# A minibinder against a UpxY family antiterminator

A phenylalanine on a β-strand, with other nonpolar side chains and several arginines nearby, marked the site studied on this UpxY family transcription antiterminator from Ignavibacteriota. Every structure and binding effect described here was predicted by computation, not measured.

Target sequence: MMQKEEDRKWYPLYTRSRFEKKAYQHLLEAGFEAYLPLKKAVHQWSDRKKIVEIPLFSSYVFVKVEKSKLRDVLSVYGIVRFIFFNGQPATVRNEEIELIKCLLERGTEIDVMDGKLEVGQQVVIKSGYLKGYSGRVHSFKGKNKLIIEIEGINKTMLVTVEKGWLQ

Starting binder: MEFYPEEDEEFAEWLRQQGYSDDRINFLMQAKAMRQWMEEYGPGVELSEELLEELDRFEEIYEKFLRERR

Predicted starting complex, target first:
Amino acid sequence: MMQKEEDRKWYPLYTRSRFEKKAYQHLLEAGFEAYLPLKKAVHQWSDRKKIVEIPLFSSYVFVKVEKSKLRDVLSVYGIVRFIFFNGQPATVRNEEIELIKCLLERGTEIDVMDGKLEVGQQVVIKSGYLKGYSGRVHSFKGKNKLIIEIEGINKTMLVTVEKGWLQ
Amino acid sequence: MEFYPEEDEEFAEWLRQQGYSDDRINFLMQAKAMRQWMEEYGPGVELSEELLEELDRFEEIYEKFLRERR
């Protein structure tokens, strides 16, 4: 029996600029399991507001594949290269992908920065949909931000949490 | 904690001394890693124009580094 599921991992891919959605569709059309995290943003146009979906991580899309099929991903139009961490194609843990999905499904306010952030007080979230999550929280401009580092892509998510969730 | 191989740290530090921004250094280190990966495994596929341009820029700069380091 083949045990493909244990060999399949999430790999971040770097895409052509402003091509994330199309690259994602091309991955699906080529038969790959892929994920493009999108966040809702308000676009002010003239006298209206429009809700649009923009990539959470600019120029990134994720693919779940066996390592032996990884190079085939480079043939997909819009994919430029892999992301590398410590000299190897980076991976992102399944739980990190699922956390991102959960946060986005709830409409959570998320800001993304490059690199690590070494501030914040260790807490366990006491209520809300993140109840039980353990992590660092730091206040920025009057908002409490849960700090979630995605090591494989060297990025940090700053997730707005309510003060009542910390008590 | 640094996650570069030690030889990559030397190149990255040289780039800082040349005045490259953190974003530009990251770009070049990613191109270097891609080039090394391709040497070990071979691409087996036709490479995009964007990747080829990234590799060309990396190779020009890396050759300067090697010349200055000897």

That phenylalanine, target Phe84, met Gln30, Ala33, Met34 and Trp37 of the binder's second helix. From the third helix, binder Glu50 and Glu54 formed salt bridges with target Arg16 and Arg81, respectively. Each variant was compared with its parent, the best design up to that point.

## Y4Q+Q30F

Y4Q+Q30F ranked far worse than the starting binder. Binder Gln30 had hydrogen-bonded to target Arg81 and the Phe84 backbone, whereas loop residue Tyr4 only grazed target Asn86. The variant could not be placed reliably on the target. A phenylalanine side chain cannot make those hydrogen bonds, a plausible cause, although the two changes were not separated.

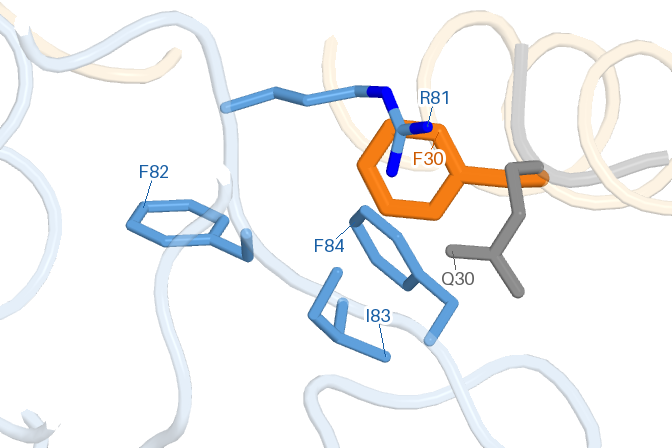
Q30F overlaid on the parent's pose near target Arg81 and Phe84, with the old side chain gray, the new one orange and target residues blue. The close-ups each come from a single predicted structure, whose polar contacts are dashed; the text counts only contacts that most of the models share.

## Q30R

On its own, Q30R was predicted to be severely damaging, and no dependable complex emerged. Arginine can donate hydrogen bonds, but it is longer than glutamine, lacks its side-chain acceptor and would bring positive charge beside target Arg81. The compact, neutral amide probably fitted this spot much better.

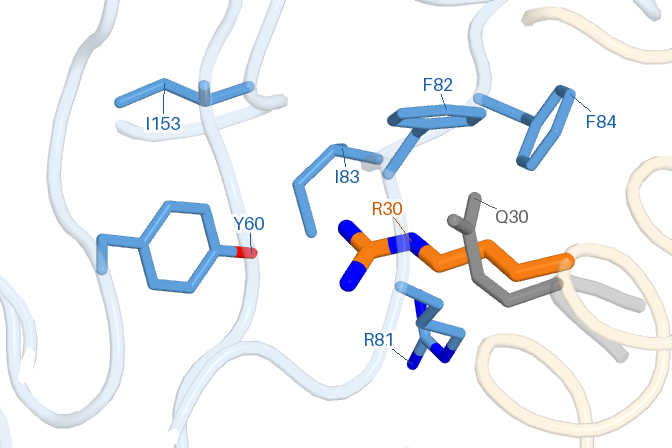
Q30R laid onto the parent's pose, with target Tyr60, Arg81 to Phe84, and Ile153.

## G42A

G42A ranked better and became the parent. This binder loop position only brushed target Arg71 before and after, but binder Trp37 gained a contact with target Leu70. Alanine restricts the backbone more than glycine does, so it may have steadied the loop following the second helix.

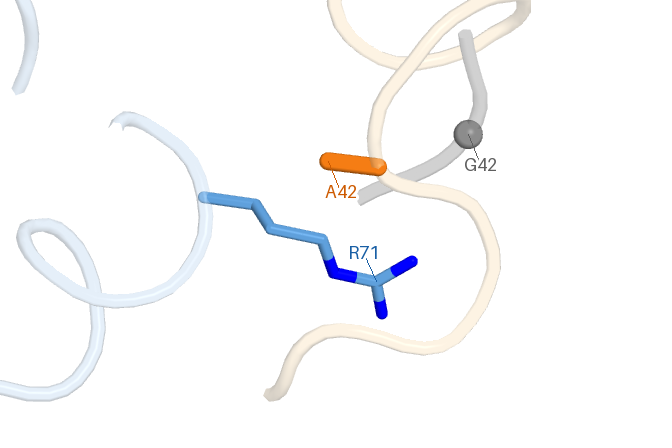
G42A beside target Arg71.

## Q30Y+A33G

Together, Q30Y+A33G were expected to reduce affinity greatly. Both original binder residues had rested against target Phe84, and the variant had no credible docking position. A bulky tyrosine probably could not reproduce the glutamine's hydrogen bonds, while glycine removed a contacting methyl group. Either could have contributed.

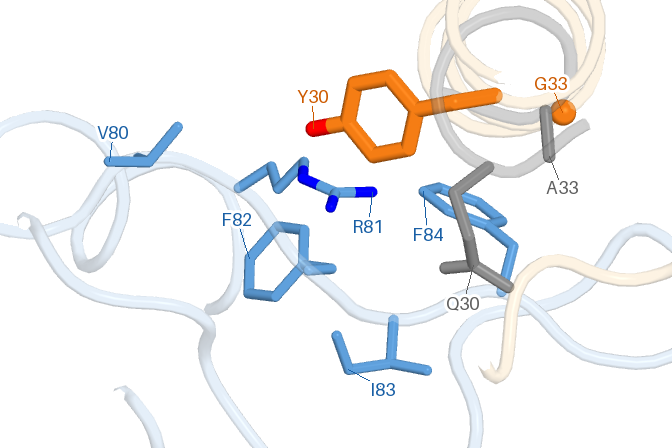
Q30Y+A33G with target Val80 to Phe84.

## M34E

The M34E variant ranked far lower. Binder Met34 had nestled among target Leu74, Arg81, Phe82 and Phe84, and with glutamate the binding arrangement became uncertain. Burying a carboxylate among mostly nonpolar groups probably cost more than the nearby arginine could repay.

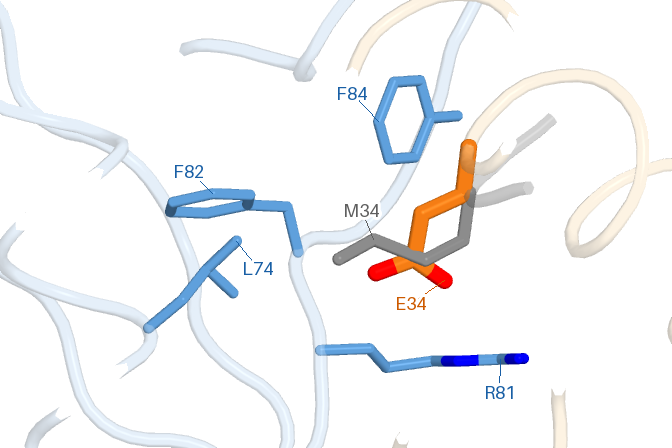
M34E among target Leu74, Arg81, Phe82 and Phe84.

## W37Y+L51W

W37Y+L51W was predicted to be very harmful. Binder Tyr37 kept the tryptophan's contacts with target Arg71, Phe82, Phe84 and Pro89 but lost Leu70. In the third helix, Trp51 lay against target Arg81, as the parent's leucine had. Binder Met34 lost target Phe82, while new contacts formed with target Leu74 and Arg71. These mixed shifts did not clearly explain so large a decline.

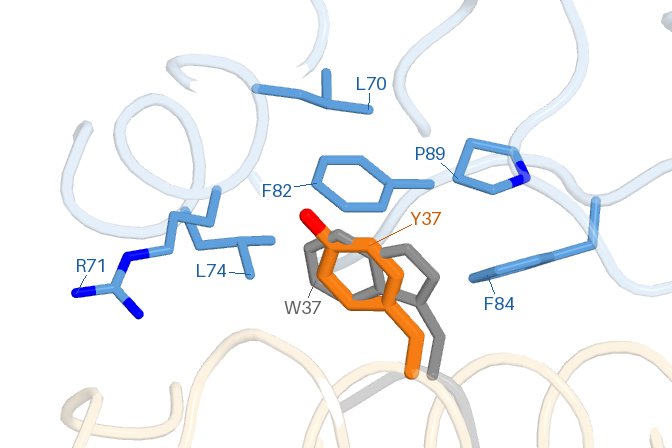
W37Y with target Leu70, Arg71, Leu74, Phe82, Phe84 and Pro89.

## Q30R+A33N

Combining Q30R+A33N gave a variant that ranked far worse, with no trustworthy placement on the target. Asparagine put a larger, polar group where binder Ala33 had met target Phe84. Its own effect remained unknown, since Q30R had already been severely damaging alone.

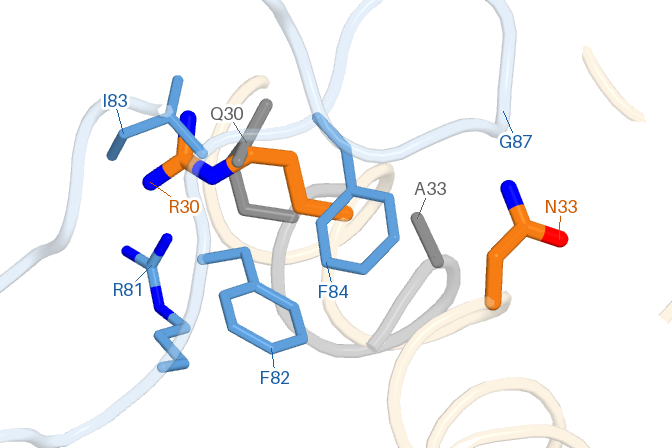
Q30R+A33N superimposed on the parent's pose, near target Arg81, Phe84 and Gly87.

## A42V+E50K

A42V+E50K was expected to reduce affinity sharply. Binder Val42 made fuller contact with target Arg71, which binder Trp37 no longer reached. Binder Lys50 stayed against target Val80 but lost the glutamate's salt bridge to Arg16. Reversing a charge beside that arginine was a likely liability, though it was not tested alone.

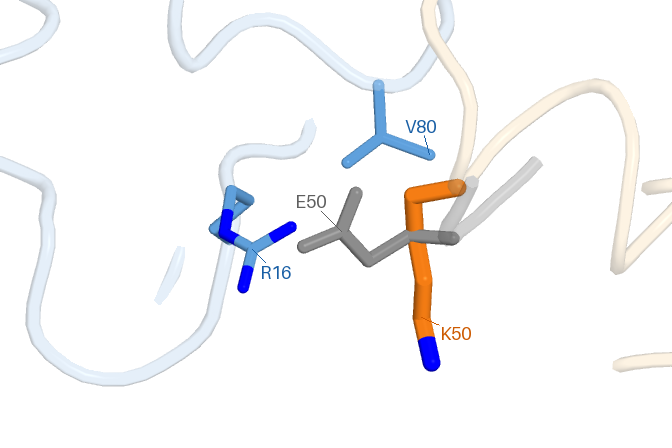
E50K beside target Arg16 and Val80.

## F3E

F3E was predicted to be tolerated, ranking about level with the parent, which was retained. Binder Phe3, in the N-terminal loop, had met target Phe85 in the starting design but only skimmed Asn86 in this parent. Glutamate made no lasting contact, so apparently little was lost or gained.

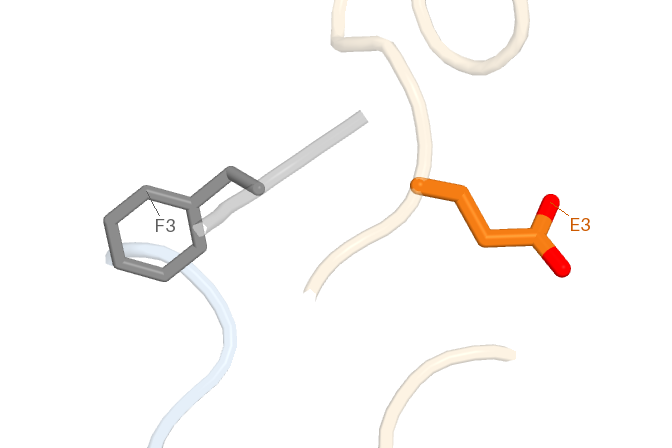
F3E with the old binder laid onto the new pose and no target residue close enough to draw.

## F27L+Q30L

The pair F27L+Q30L ranked far lower. Binder Phe27, in the second helix, had made only glancing contact with target Tyr14 and Arg81, and the variant found no convincing bound position. Leucine is near glutamine in size but has no hydrogen-bonding side chain, again suggesting a need for the amide at binder position 30. A cost from F27L could not be excluded.

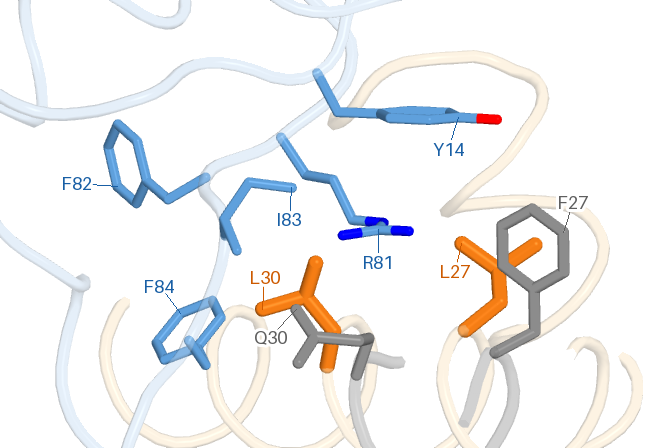
F27L+Q30L overlaid on the parent's pose, near target Tyr14, Arg81 and Phe84.

## F3Y+W37F

F3Y+W37F was predicted to be advantageous, and both changes were carried forward. Binder Tyr3 lay against target Phe85 and formed a backbone-to-backbone hydrogen bond with Asn86. The smaller Phe37 gave up target Leu70 and Arg71 but kept Phe82, Phe84 and Pro89, while binder Met38 and Val45 gained contact with target Leu74. The benefit could have come from the anchored loop, the adjusted helix packing or both.

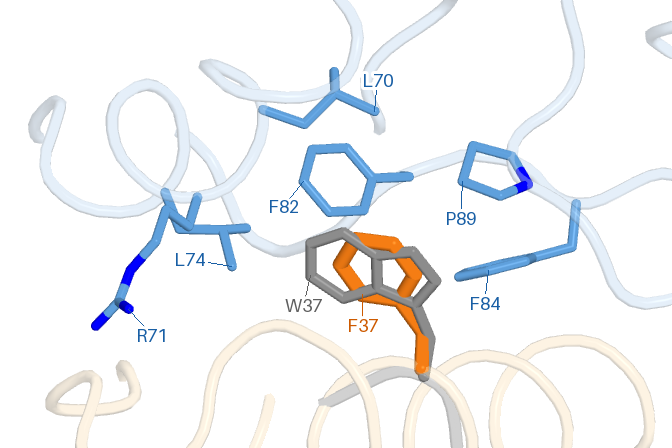
W37F with target Leu70, Arg71, Leu74, Phe82, Phe84 and Pro89.

## M38L+Y41E

With M38L+Y41E, the binder ranked higher and became the new parent. At the end of the second helix, Tyr41 had scarcely reached target Arg71, whereas Glu41 formed a salt bridge with target Lys67. Leu38 touched target Leu74 less than methionine had, and binder Phe27 settled against target Tyr14. The new charge pair offered a plausible explanation, but neither change was isolated.

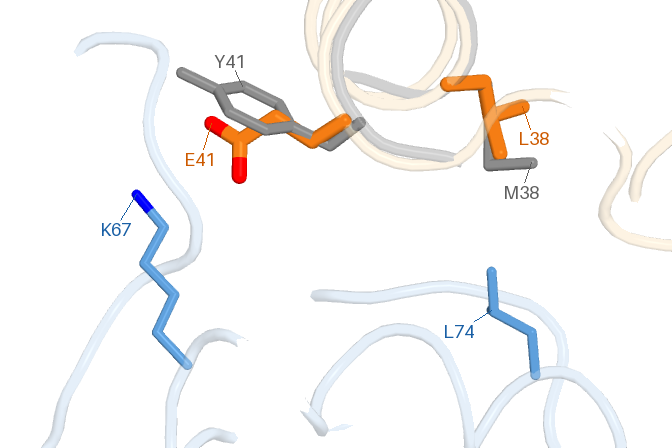
M38L+Y41E with target Lys67 and Leu74.

## M1G+Y3R

M1G+Y3R ranked worse. Binder position 1 made no persistent contact as either residue. Arg3 lost the tyrosine's packing with target Phe85 and its backbone hydrogen bond to Asn86, and binder Pro5 lost target Asn86 and Gly87. The N-terminal loop appeared to have come loose.

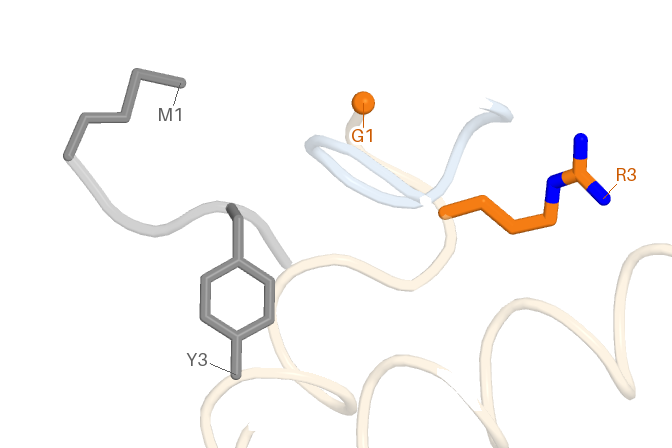
M1G+Y3R with the old binder overlaid on the new pose and no target residue within drawing range.

## Y3R+P5A

Y3R+P5A was predicted to be harmful. Neither new binder residue held a steady contact where Tyr3 and Pro5 had covered target Phe85 to Gly87, and binder Phe27 lost target Tyr14. The similar declines of two variants sharing Y3R pointed toward loss of the tyrosine, without proving it responsible.

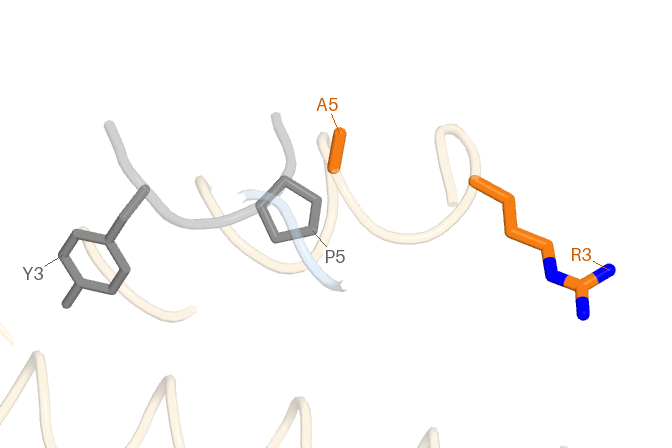
Y3R+P5A with the old binder superimposed on the new pose and no target residue near enough to show.

## Y3R+A33G

The Y3R+A33G variant ranked far lower. Binder Arg3 only grazed target Asn86, Gly33 hardly reached target Phe84, and Phe27 again lost target Tyr14. The decline exceeded those of the other Y3R variants, suggesting an added cost from glycine in the helix.

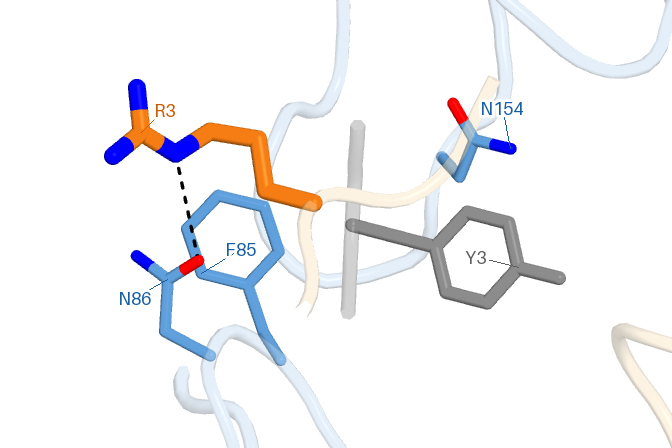
Y3R with target Phe85, Asn86 and Asn154.

## D23E+E41Q

D23E+E41Q was expected to reduce affinity. Binder Asp23, in the second helix, had sat near the like charge of target Asp114, whereas Glu23 made no stable contact. Binder Gln41 lost the salt bridge to target Lys67 and instead made a backbone hydrogen bond to Arg71. Binder Phe27 also left target Tyr14. Losing the charge pair may have outweighed any relief from repulsion.

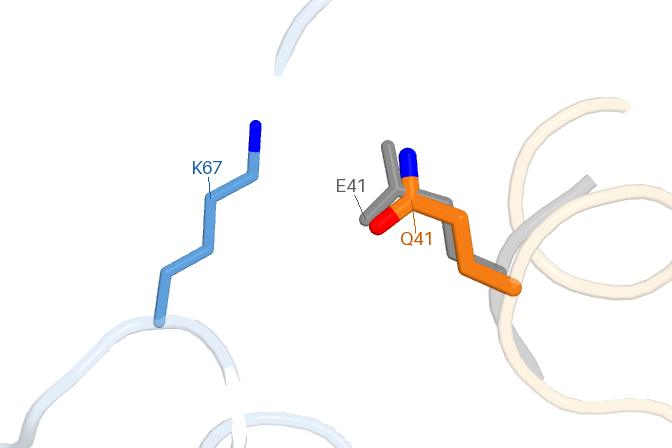
E41Q beside target Lys67.

## A33G

A33G alone was predicted to be severely damaging. Without its methyl group, binder position 33 kept only marginal contact with target Phe84. Farther away, binder Tyr3, Pro5 and Phe27 lost their packing with target Phe85, Gly87 and Tyr14, respectively. Glycine probably left a gap and made the helix less stable, which could also account for much of the decline with Y3R+A33G.

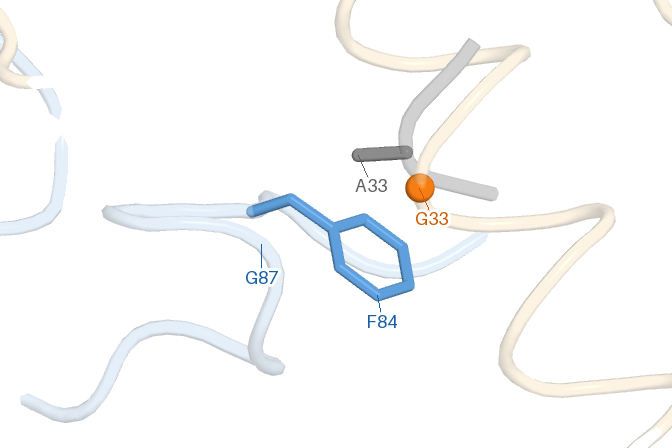
A33G with target Phe84 and Gly87.

## Q30Y+A33F

Q30Y+A33F ranked far worse. Both new rings contacted target Phe84, and Tyr30 also met target Arg81, but the glutamine's hydrogen bonds were gone. So were binder Tyr3's backbone bond to target Asn86 and binder Phe27's contact with target Tyr14. New contacts with target Arg71, Leu74 and Ser75 suggested that the added bulk had shifted the binder without repaying those losses.

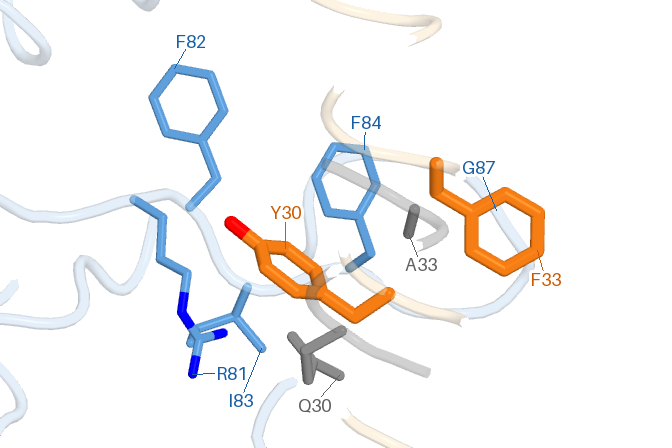
Q30Y+A33F with target Arg81 to Phe84, and Gly87.

## F3Y+W37F+M38L+Y41E+G42A

The best design combined G42A, F3Y+W37F and M38L+Y41E. It ranked far better than the starting binder, and its interface was predicted with confidence.

Final binder: MEYYPEEDEEFAEWLRQQGYSDDRINFLMQAKAMRQFLEEEAPGVELSEELLEELDRFEEIYEKFLRERR

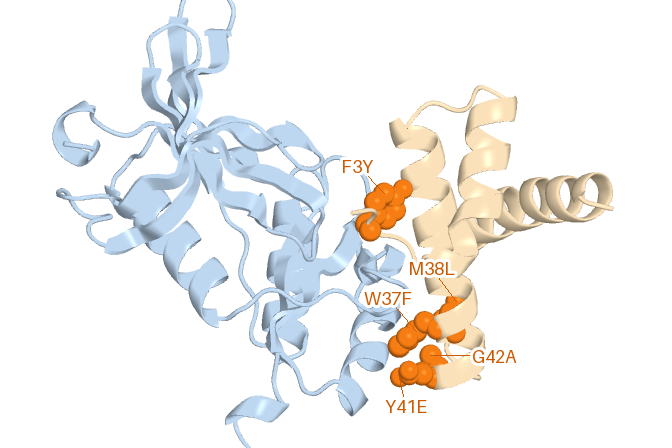
The final complex, with the target pale blue, the binder pale orange and side chains that differ from the start as orange spheres.

The predictions favored a binder helix fitted closely around target Phe84. They preferred glutamine at binder position 30 to hydrogen-bond with target Arg81 and the Phe84 backbone, a small alanine at 33, and a nonpolar methionine at 34. At 37, the best design used phenylalanine to cover target Phe82, Phe84 and Pro89.

Around this core, the favored design paired binder Glu41, Glu50 and Glu54 with target Lys67, Arg16 and Arg81, held Tyr3 and Pro5 along target Phe85 to Gly87, and had alanine rather than glycine at 42. Support for most of these outer positions came from paired changes, and Glu54 was never varied.

The predictions argued most directly against arginine at binder position 30, glycine at 33 and glutamate at 34. Paired changes also cautioned against aromatic residues or leucine at 30, larger side chains at 33, arginine at 3, and removing the negative charge at 41 or reversing it at 50.